Side-chain swaps in a nanobody against a phosphopantetheine-binding protein

The target is a phosphopantetheine-binding protein from Paenibacillus sp. FSL R7-269, or possibly one domain of it: LSQMQSRYEGAGNETEEKLAEIWSRLLGIEQIGIHDDFFELGGHSLKAAQLVSQVRKVLGADIKVKEVFEHSTIHQLSGWISGLERKDDTGTGLSPAPYQPYYTA

The starting binder is a nanobody of 115 residues: QVQLQESGGGLVQPGGSLRLSCAASGSIADILRAGWYRQPPGKQREWVATISSGGTTNYADSVKGRFAISRDNAKNTVYLQMNDLKPEDTAVYYCNAQDLATQSWGQGTQVTVSS

Structure prediction before any mutation:
């Protein structure tokens, strides 16, 4: 595991923090640096599809599996996601859907 | 499934340079991720560098600033420019290409960095 990870650098913003949490769950690795490569940590196409689903659920961003291959570190993917917010993706009809109970707390 | 063939390895002195080539038997335009890996003597294979279809590159810390990966889709070839070579860079270097369904590996080319 140690030779598959880059020099550790922690999350520098909220998007990177949430991506690190998602990656940790999907890959089974407790601490993931923002320059670690998803596919070198054990990622593959099925886990990339799961990542896409979690990014939509947690961050409200609609990304495709190919973008995970294109932006395979947390830092790179965070930058891509931030660029989508600036480029206006509202035409997709996607909205954030965080978990919410339908009854009173 | 593409077939990959590495070339450009050899014996070089420390501080020297080599360029590895990885020729594909088909178009690499649909390859989402291509890369170089190496297996040092007596050690497990380790990642060196990758390049995405859109041209984004990533490098292992041990080679950053010294190695540069590139691709030429018209020639169906991926390159690894290796500069400032060190004895610890001695390894068999393998090319890898991935699409959504499959991976392909080359047979490897030997790089030896020695006085």
């Amino acid at each position: 595991l140690s030779q598959m990870q880059s020099r550790y650098e922690g999350a520098g913003n909220e998007t990177e923090e949430k991506l690190a949490e998602i990656w940790s769950r999907l890959l089974g690795i407790e601490q993931i640096g923002i320059h670690d490569d998803f596919f070198e940590l054990g990622g593959h196409s099925l886990k990339a599809a799961q990542l896409v689903s979690q990014v939509r659920k947690v961050l409200g961003a609609d990304i495709k599996v190919k973008e995970v291959f294109e932006h395979s570190t947390i830092h790179q993917l965070s930058g891509w996601i931030s660029g989508l917010e600036r480029k206006d993706d509202t035409g997709t009809g996607l909205s954030p859907a965080p978990y919410q109970p339908y009854y009173t707390a | 499934q593409v077939q990959l063939q590495e070339s450009g390895g050899g014996l070089v002195q420390p501080g020297g340079s080599l360029r590895l080539s990885c020729a594909a038997s088909g178009s690499i335009a649909d390859i989402l991720r291509a890369g170089w890996y190496r297996q040092p003597p007596g050690k497990q294979r380790e990642w060196v560098a990758t390049i995405s279809s859109g041209g984004t590159t990533n490098y292992a810390d041990s080679v950053k600033g010294r190695f540069a990966i590139s691709r030429d889709n018209a020639k169906n070839t991926v390159y690894l420019q290796m500069n400032d070579l060190k004895p610890e860079d001695t390894a068999v270097y393998y090319c890898n290409a991935q699409d959504l369904a499959t991976q392909s590996w080359g047979q490897g080319t030997q790089v030896t960095v020695s006085s």

The site is partly helix and partly loop. The target offers acidic side chains (Asp37, Glu40, Glu70), hydrophobic ones (Phe39, Val65, Phe69) and polar ones (Ser45, His71, Ser72, Gln76) to the binder's framework and its three binding loops, CDR1 to CDR3. Numbering runs sequentially along each chain and follows no antibody scheme. Every structure and outcome here is computed, not measured.

The first mutant is Arg33Tyr, in CDR1. The binder's arginine forms salt bridges with target Asp37 and Glu40, lies against Phe39 and Phe69, and hydrogen-bonds to Ser72. When the swap is introduced into the starting design, predicted binding declines. No reliable bound structure emerges, probably because tyrosine cannot replace the positive charge that pairs with the two acids.

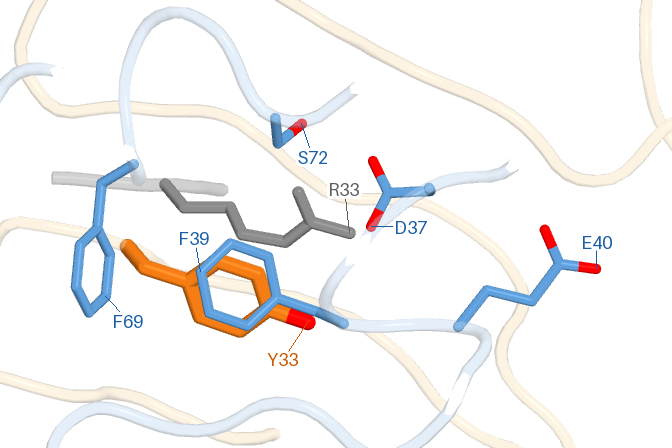
Arg33Tyr, with the old side chain gray, the new one orange, and target Asp37, Phe39, Glu40, Phe69 and Ser72 blue. Here and below, any dashes link polar atoms that lie close in one sampled model; the description keeps to bonds found in a majority of the models.

Ser52Thr alters a CDR2 serine that touches and hydrogen-bonds to target Glu70. Predicted affinity stands below that of the running best, still the starting design. The binder's placement becomes uncertain. Threonine keeps the hydroxyl, so its extra methyl group may crowd this spot.

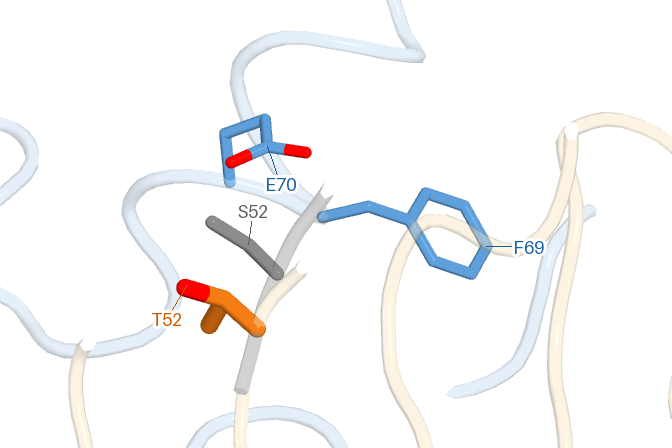
Ser52Thr beside target Phe69 and Glu70.

Thr50Lys replaces a CDR2 residue that only grazes target Asp37. Once it is introduced, the modelled interaction weakens. No convincing complex forms. Despite the nearby acid, a long cation may fit poorly where the binder's Arg33 already supplies a charge.

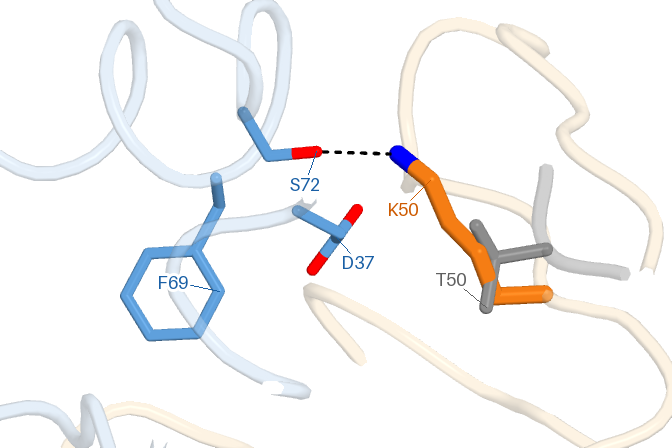
Thr50Lys with target Asp37, Phe69 and Ser72.

Ser53Pro changes another CDR2 serine that hydrogen-bonds to target Glu70. The computed call on binding is unfavorable. The bound arrangement is unresolved, but proline lacks the hydroxyl and restricts the backbone, and either could matter.

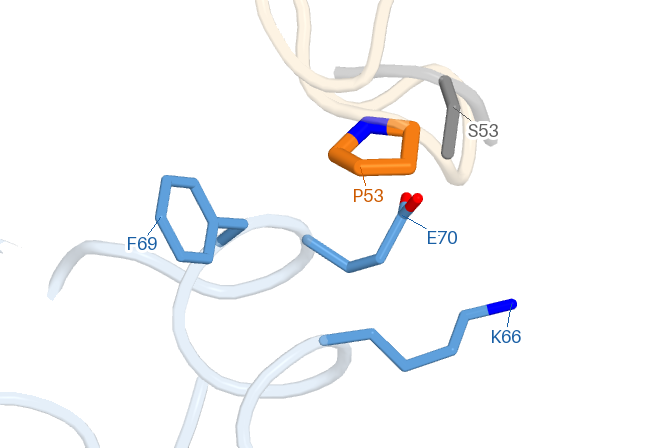
Ser53Pro laid onto the earlier design's pose, with target Lys66, Phe69 and Glu70.

Arg33Trp returns to the arginine that bridges target Asp37 and Glu40. The prediction classes this mutant as affinity-reducing, and it yields no dependable complex. As with tyrosine, an aromatic ring seems a poor substitute for the charge, even beside two target phenylalanines.

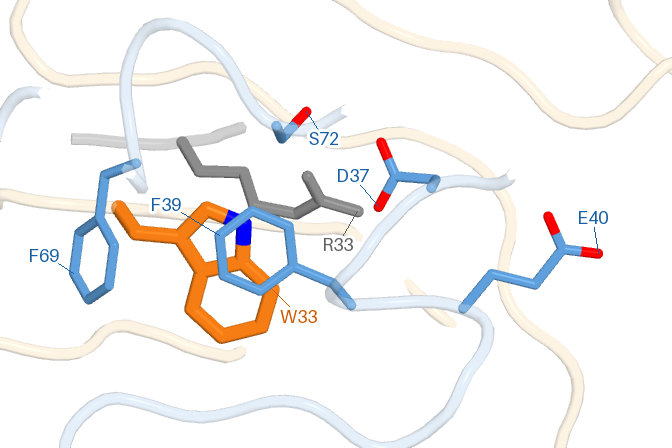
Arg33Trp among target Asp37, Phe39, Glu40, Phe69 and Ser72.

Thr56Asn changes a CDR2 residue in faint contact with target Glu70 and Gln76. When it enters the running best, predicted binding improves, and the swap is kept. Asn56 hydrogen-bonds to the target's His71 and Glu70 backbone and rests against Gln76. Its amide probably reaches partners that the shorter threonine cannot.

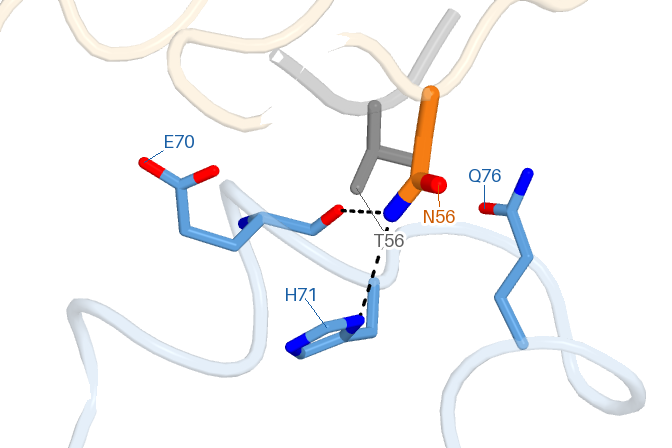
Thr56Asn with target Glu70, His71 and Gln76.

Ser52Ala acts on the serine whose contacts are packing and a hydrogen bond with target Glu70. Predicted affinity rises above that of the running best, so alanine is carried forward. It keeps the packing without the bond. Together with the threonine result, this suggests that small size matters more here than a hydroxyl.

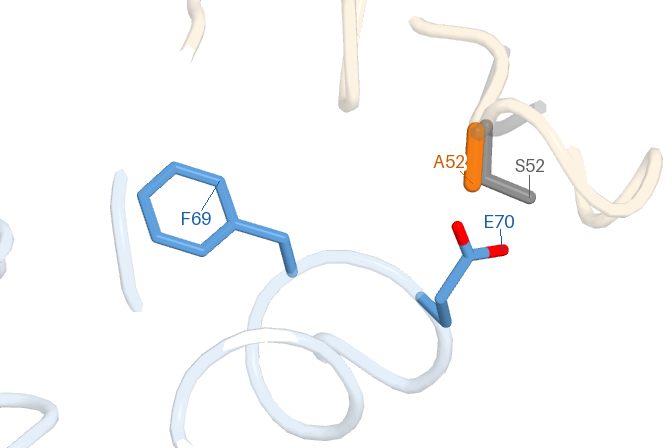
Ser52Ala beside target Phe69 and Glu70.

Gln98Trp replaces a CDR3 glutamine that brushes target Phe39 and Phe69. With it in place, the modelled interaction weakens. Tryptophan packs against both rings and His44, but binder Asp61 loses contact with target Ser6, and binder Leu100 with target Phe69. The local gain apparently costs fit elsewhere.

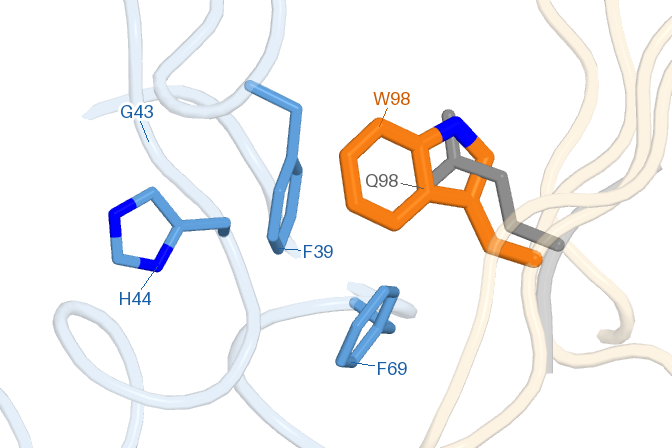
Gln98Trp with target Phe39, Gly43, His44 and Phe69.

Ala52Thr + Asn56Thr + Gln98Tyr changes the alanine lying against target Glu70, the asparagine bonded to Glu70 and His71, and the glutamine near Phe39 and Phe69. The computed verdict is strongly unfavorable, with no trustworthy bound structure. No single swap can be blamed, although threonine has already fared worse at both 52 and 56.

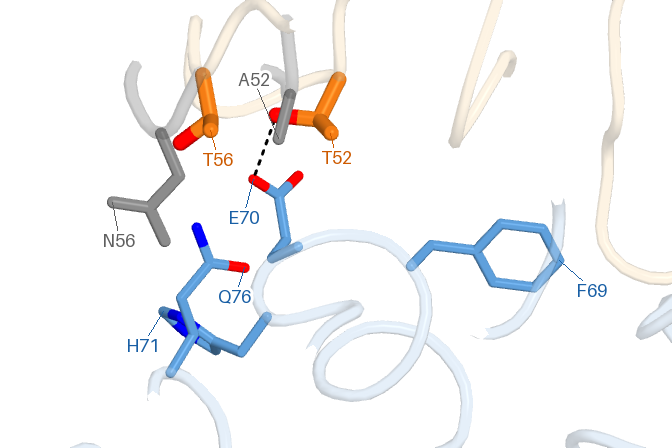
Ala52Thr and Asn56Thr with target Phe69, Glu70, His71 and Gln76.

Gly54Ser gives a side chain to a CDR2 glycine whose backbone hydrogen-bonds to target Glu70. The mutant is predicted to be affinity-enhancing and becomes the running best. Ser54 bonds to the Glu70 backbone and packs against that residue, while binder Leu100 gains contact with target Lys66. A small polar group seems to suit the available space.

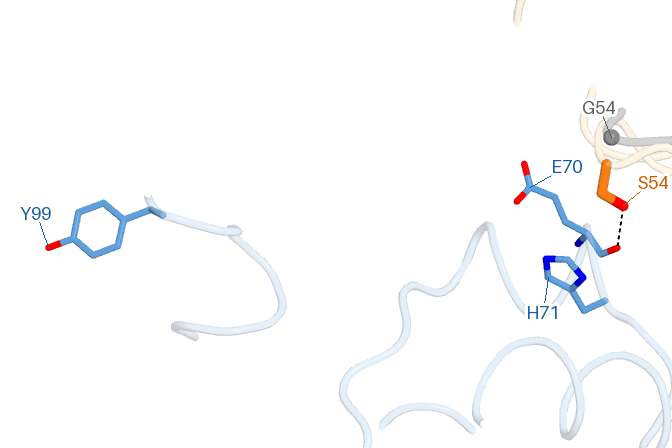
Gly54Ser with target Glu70, His71 and Tyr99.

Leu32Phe alters a CDR1 leucine resting on target Lys66 and Phe69. When it is introduced, predicted binding declines sharply. The binder can no longer be placed with confidence. Both side chains are hydrophobic, so the ring's size or flat shape is the likely problem.

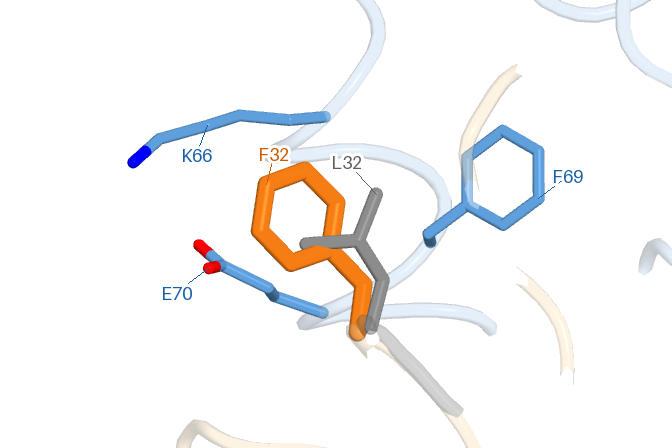
Leu32Phe laid onto the earlier design's pose, with target Lys66, Phe69 and Glu70.

Gln98Trp is now tried with Ser54 present, the glutamine still just skimming target Phe39 and Phe69. Expected affinity falls far below that of the running best. Tryptophan contacts both rings, but binder Asn58 loses its hydrogen bond to target Ser72, again suggesting that bulk here disturbs other contacts.

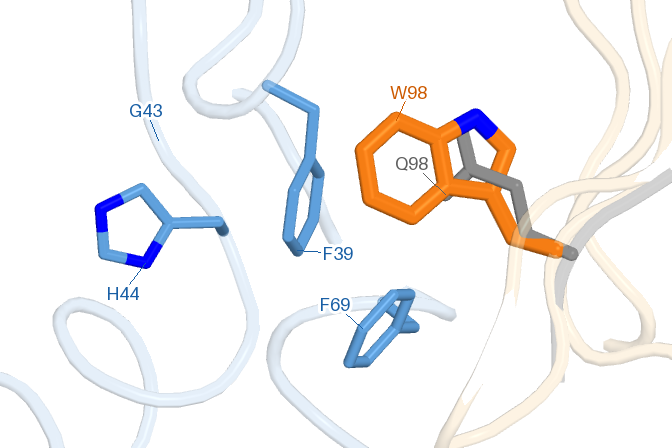
Gln98Trp in the Ser54 design, with target Phe39, Gly43, His44 and Phe69.

Ser54Phe replaces the serine that touches target Glu70 and bonds to its backbone. Once the swap is made, the modelled interaction weakens greatly. No credible complex results, plausibly because phenylalanine is too large and its side chain cannot make that bond.

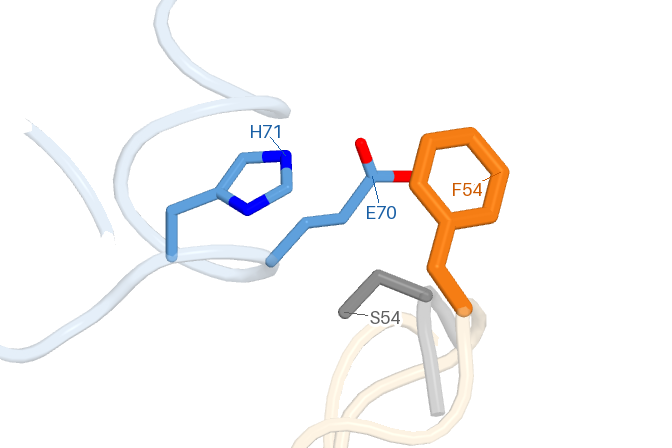
Ser54Phe laid onto the earlier design's pose, with target Glu70 and His71.

Tyr59Gly changes a CDR2 tyrosine that scarcely reaches target Ser6. The computed call is favorable, and glycine stays. It makes no steady target contact, but the binder shifts. The backbone of binder Thr57 now bonds to target Gln76, and binder Asn58 trades its bonds to target Asp37, Ser72 and Gln76 for one to the His35 backbone. These contacts do not by themselves explain the gain, though a more flexible loop may settle better.

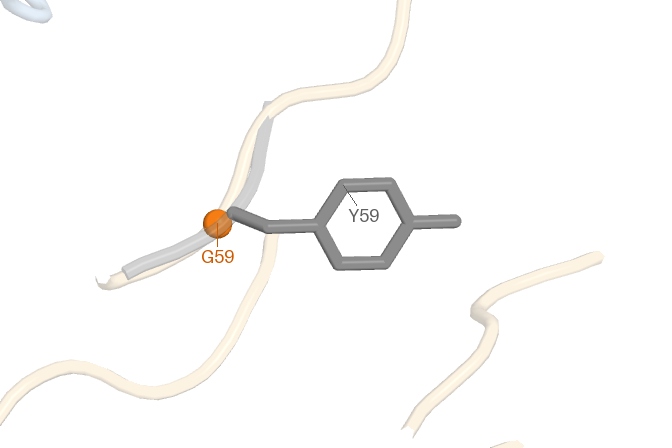
Tyr59Gly, with no target residue close enough to be drawn.

Gln98Trp is next made alongside Gly59, where the glutamine again lightly touches target Phe39 and Phe69. The prediction classes it as strongly affinity-reducing. Tryptophan lies against both rings while binder Arg33 loses its packing on target Phe69, so the two may compete for one surface.

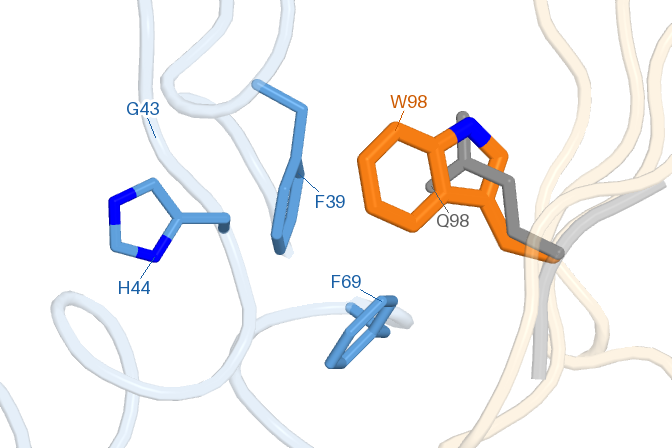
Gln98Trp in the Gly59 design, with target Phe39, Gly43, His44 and Phe69.

Ala34Leu + Leu100Tyr + Ala101Asp spans two binder loops. In CDR1, Ala34 has no steady target contact. In CDR3, Leu100 packs against target Val65, Lys66 and Phe69 and bonds through its backbone to target Ser45, which Ala101 only grazes. When all three enter the running best, predicted binding improves, and all are kept. The binder shifts, with Tyr100 retaining the packing but not the backbone bond. Asp101 rests against target Ser45 and hydrogen-bonds to its side chain and backbone, a role well suited to a carboxylate. Leu34 still makes no steady contact. The new bonds may contribute, but the effects of the three swaps cannot be separated.

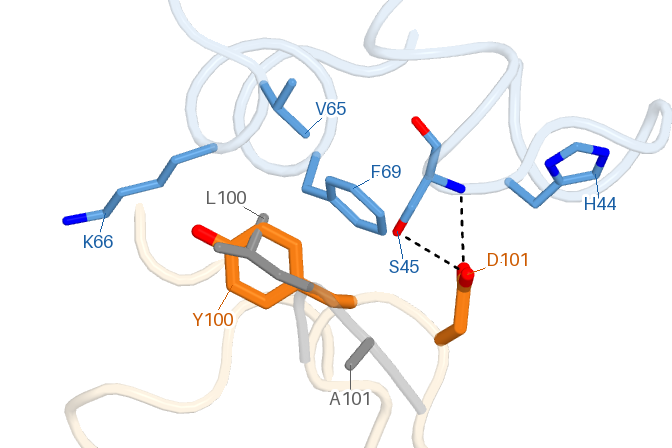
Leu100Tyr and Ala101Asp with target His44, Ser45, Val65, Lys66 and Phe69.

Tyr100Lys replaces the ring lying across target Val65, Lys66 and Phe69. Predicted affinity stands below that of the running best. Lysine keeps only the Phe69 contact, and binder Asp101 stops packing against target Ser45. A slender cation probably covers this largely nonpolar patch poorly, and target Lys66 may repel it.

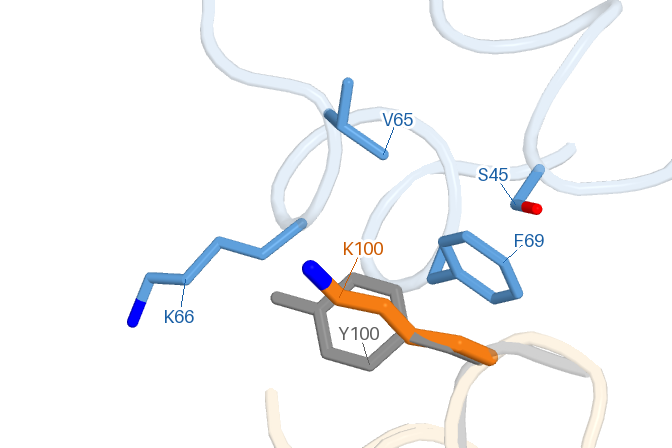
Tyr100Lys with target Ser45, Val65, Lys66 and Phe69.

Thr57Leu changes a CDR2 residue whose backbone bonds to target Gln76. Once it is introduced, the modelled interaction persists at about the same strength, and threonine is retained. The binder shifts but the bond survives, presumably because it does not depend on the side chain.

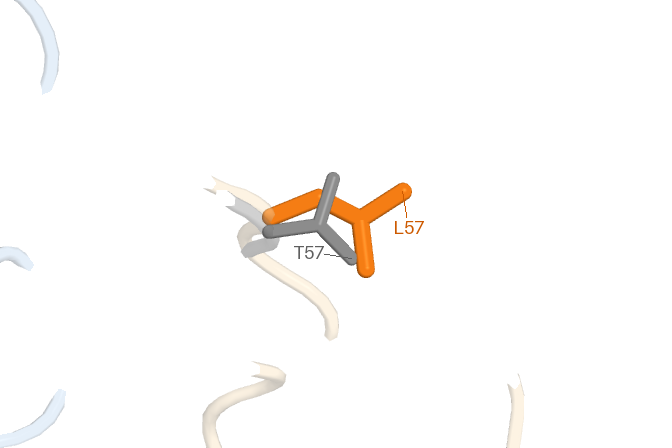
Thr57Leu, with no target residue close enough to be drawn.

Ser54Met revisits the serine bonded to the backbone of target Glu70. The computed effect on binding is unfavorable. The binder shifts, and methionine touches target Glu70 and His71 without making the bond. As with phenylalanine, nonpolar bulk appears a poor trade for a small hydrogen-bonding group.

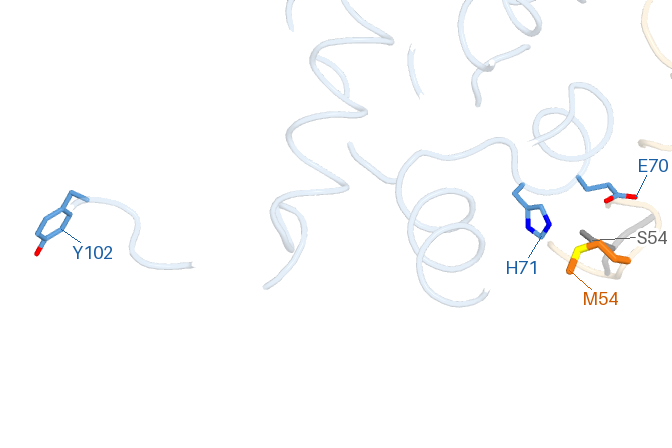
Ser54Met with target Glu70, His71 and Tyr102.

The best design overall carries Ala34Leu + Ser52Ala + Gly54Ser + Thr56Asn + Tyr59Gly + Leu100Tyr + Ala101Asp. It is predicted to bind far better than the start, with a confidently modelled interface. Its sequence is: QVQLQESGGGLVQPGGSLRLSCAASGSIADILRLGWYRQPPGKQREWVATIASSGNTNGADSVKGRFAISRDNAKNTVYLQMNDLKPEDTAVYYCNAQDYDTQSWGQGTQVTVSS

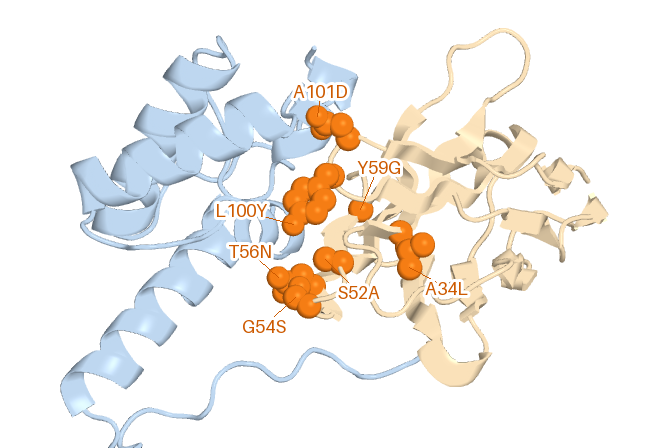
The final complex, with the target pale blue, the binder pale orange, and side chains that differ from the start as orange spheres.

Against this target, the predictions favor a binder that surrounds target Phe69 and pairs with the polar groups around it. In CDR1, that means leucine at 32 and arginine at 33, which combines packing on target Phe39 and Phe69 with a salt bridge to Asp37. In CDR2, they favor small residues against target Glu70 (Ala52, Ser53, Ser54), an amide at 56 to reach target His71, and glycine at 59. Position 57 works through its backbone and accepts threonine or leucine. In CDR3, the favored design has tyrosine at 100 on the nonpolar patch and aspartate at 101 on target Ser45, both introduced together with Leu34. The framework's Tyr37 and Trp47 meet target Glu40, and its Asp61 meets target Arg7, though these three were never varied.

The predictions disfavor aromatic rings at binder positions 32 and 33, lysine at 50 or 100, threonine at 52, proline at 53 and large nonpolar side chains at 54. They also disfavor tryptophan at 98, where added packing repeatedly comes with lost contacts elsewhere.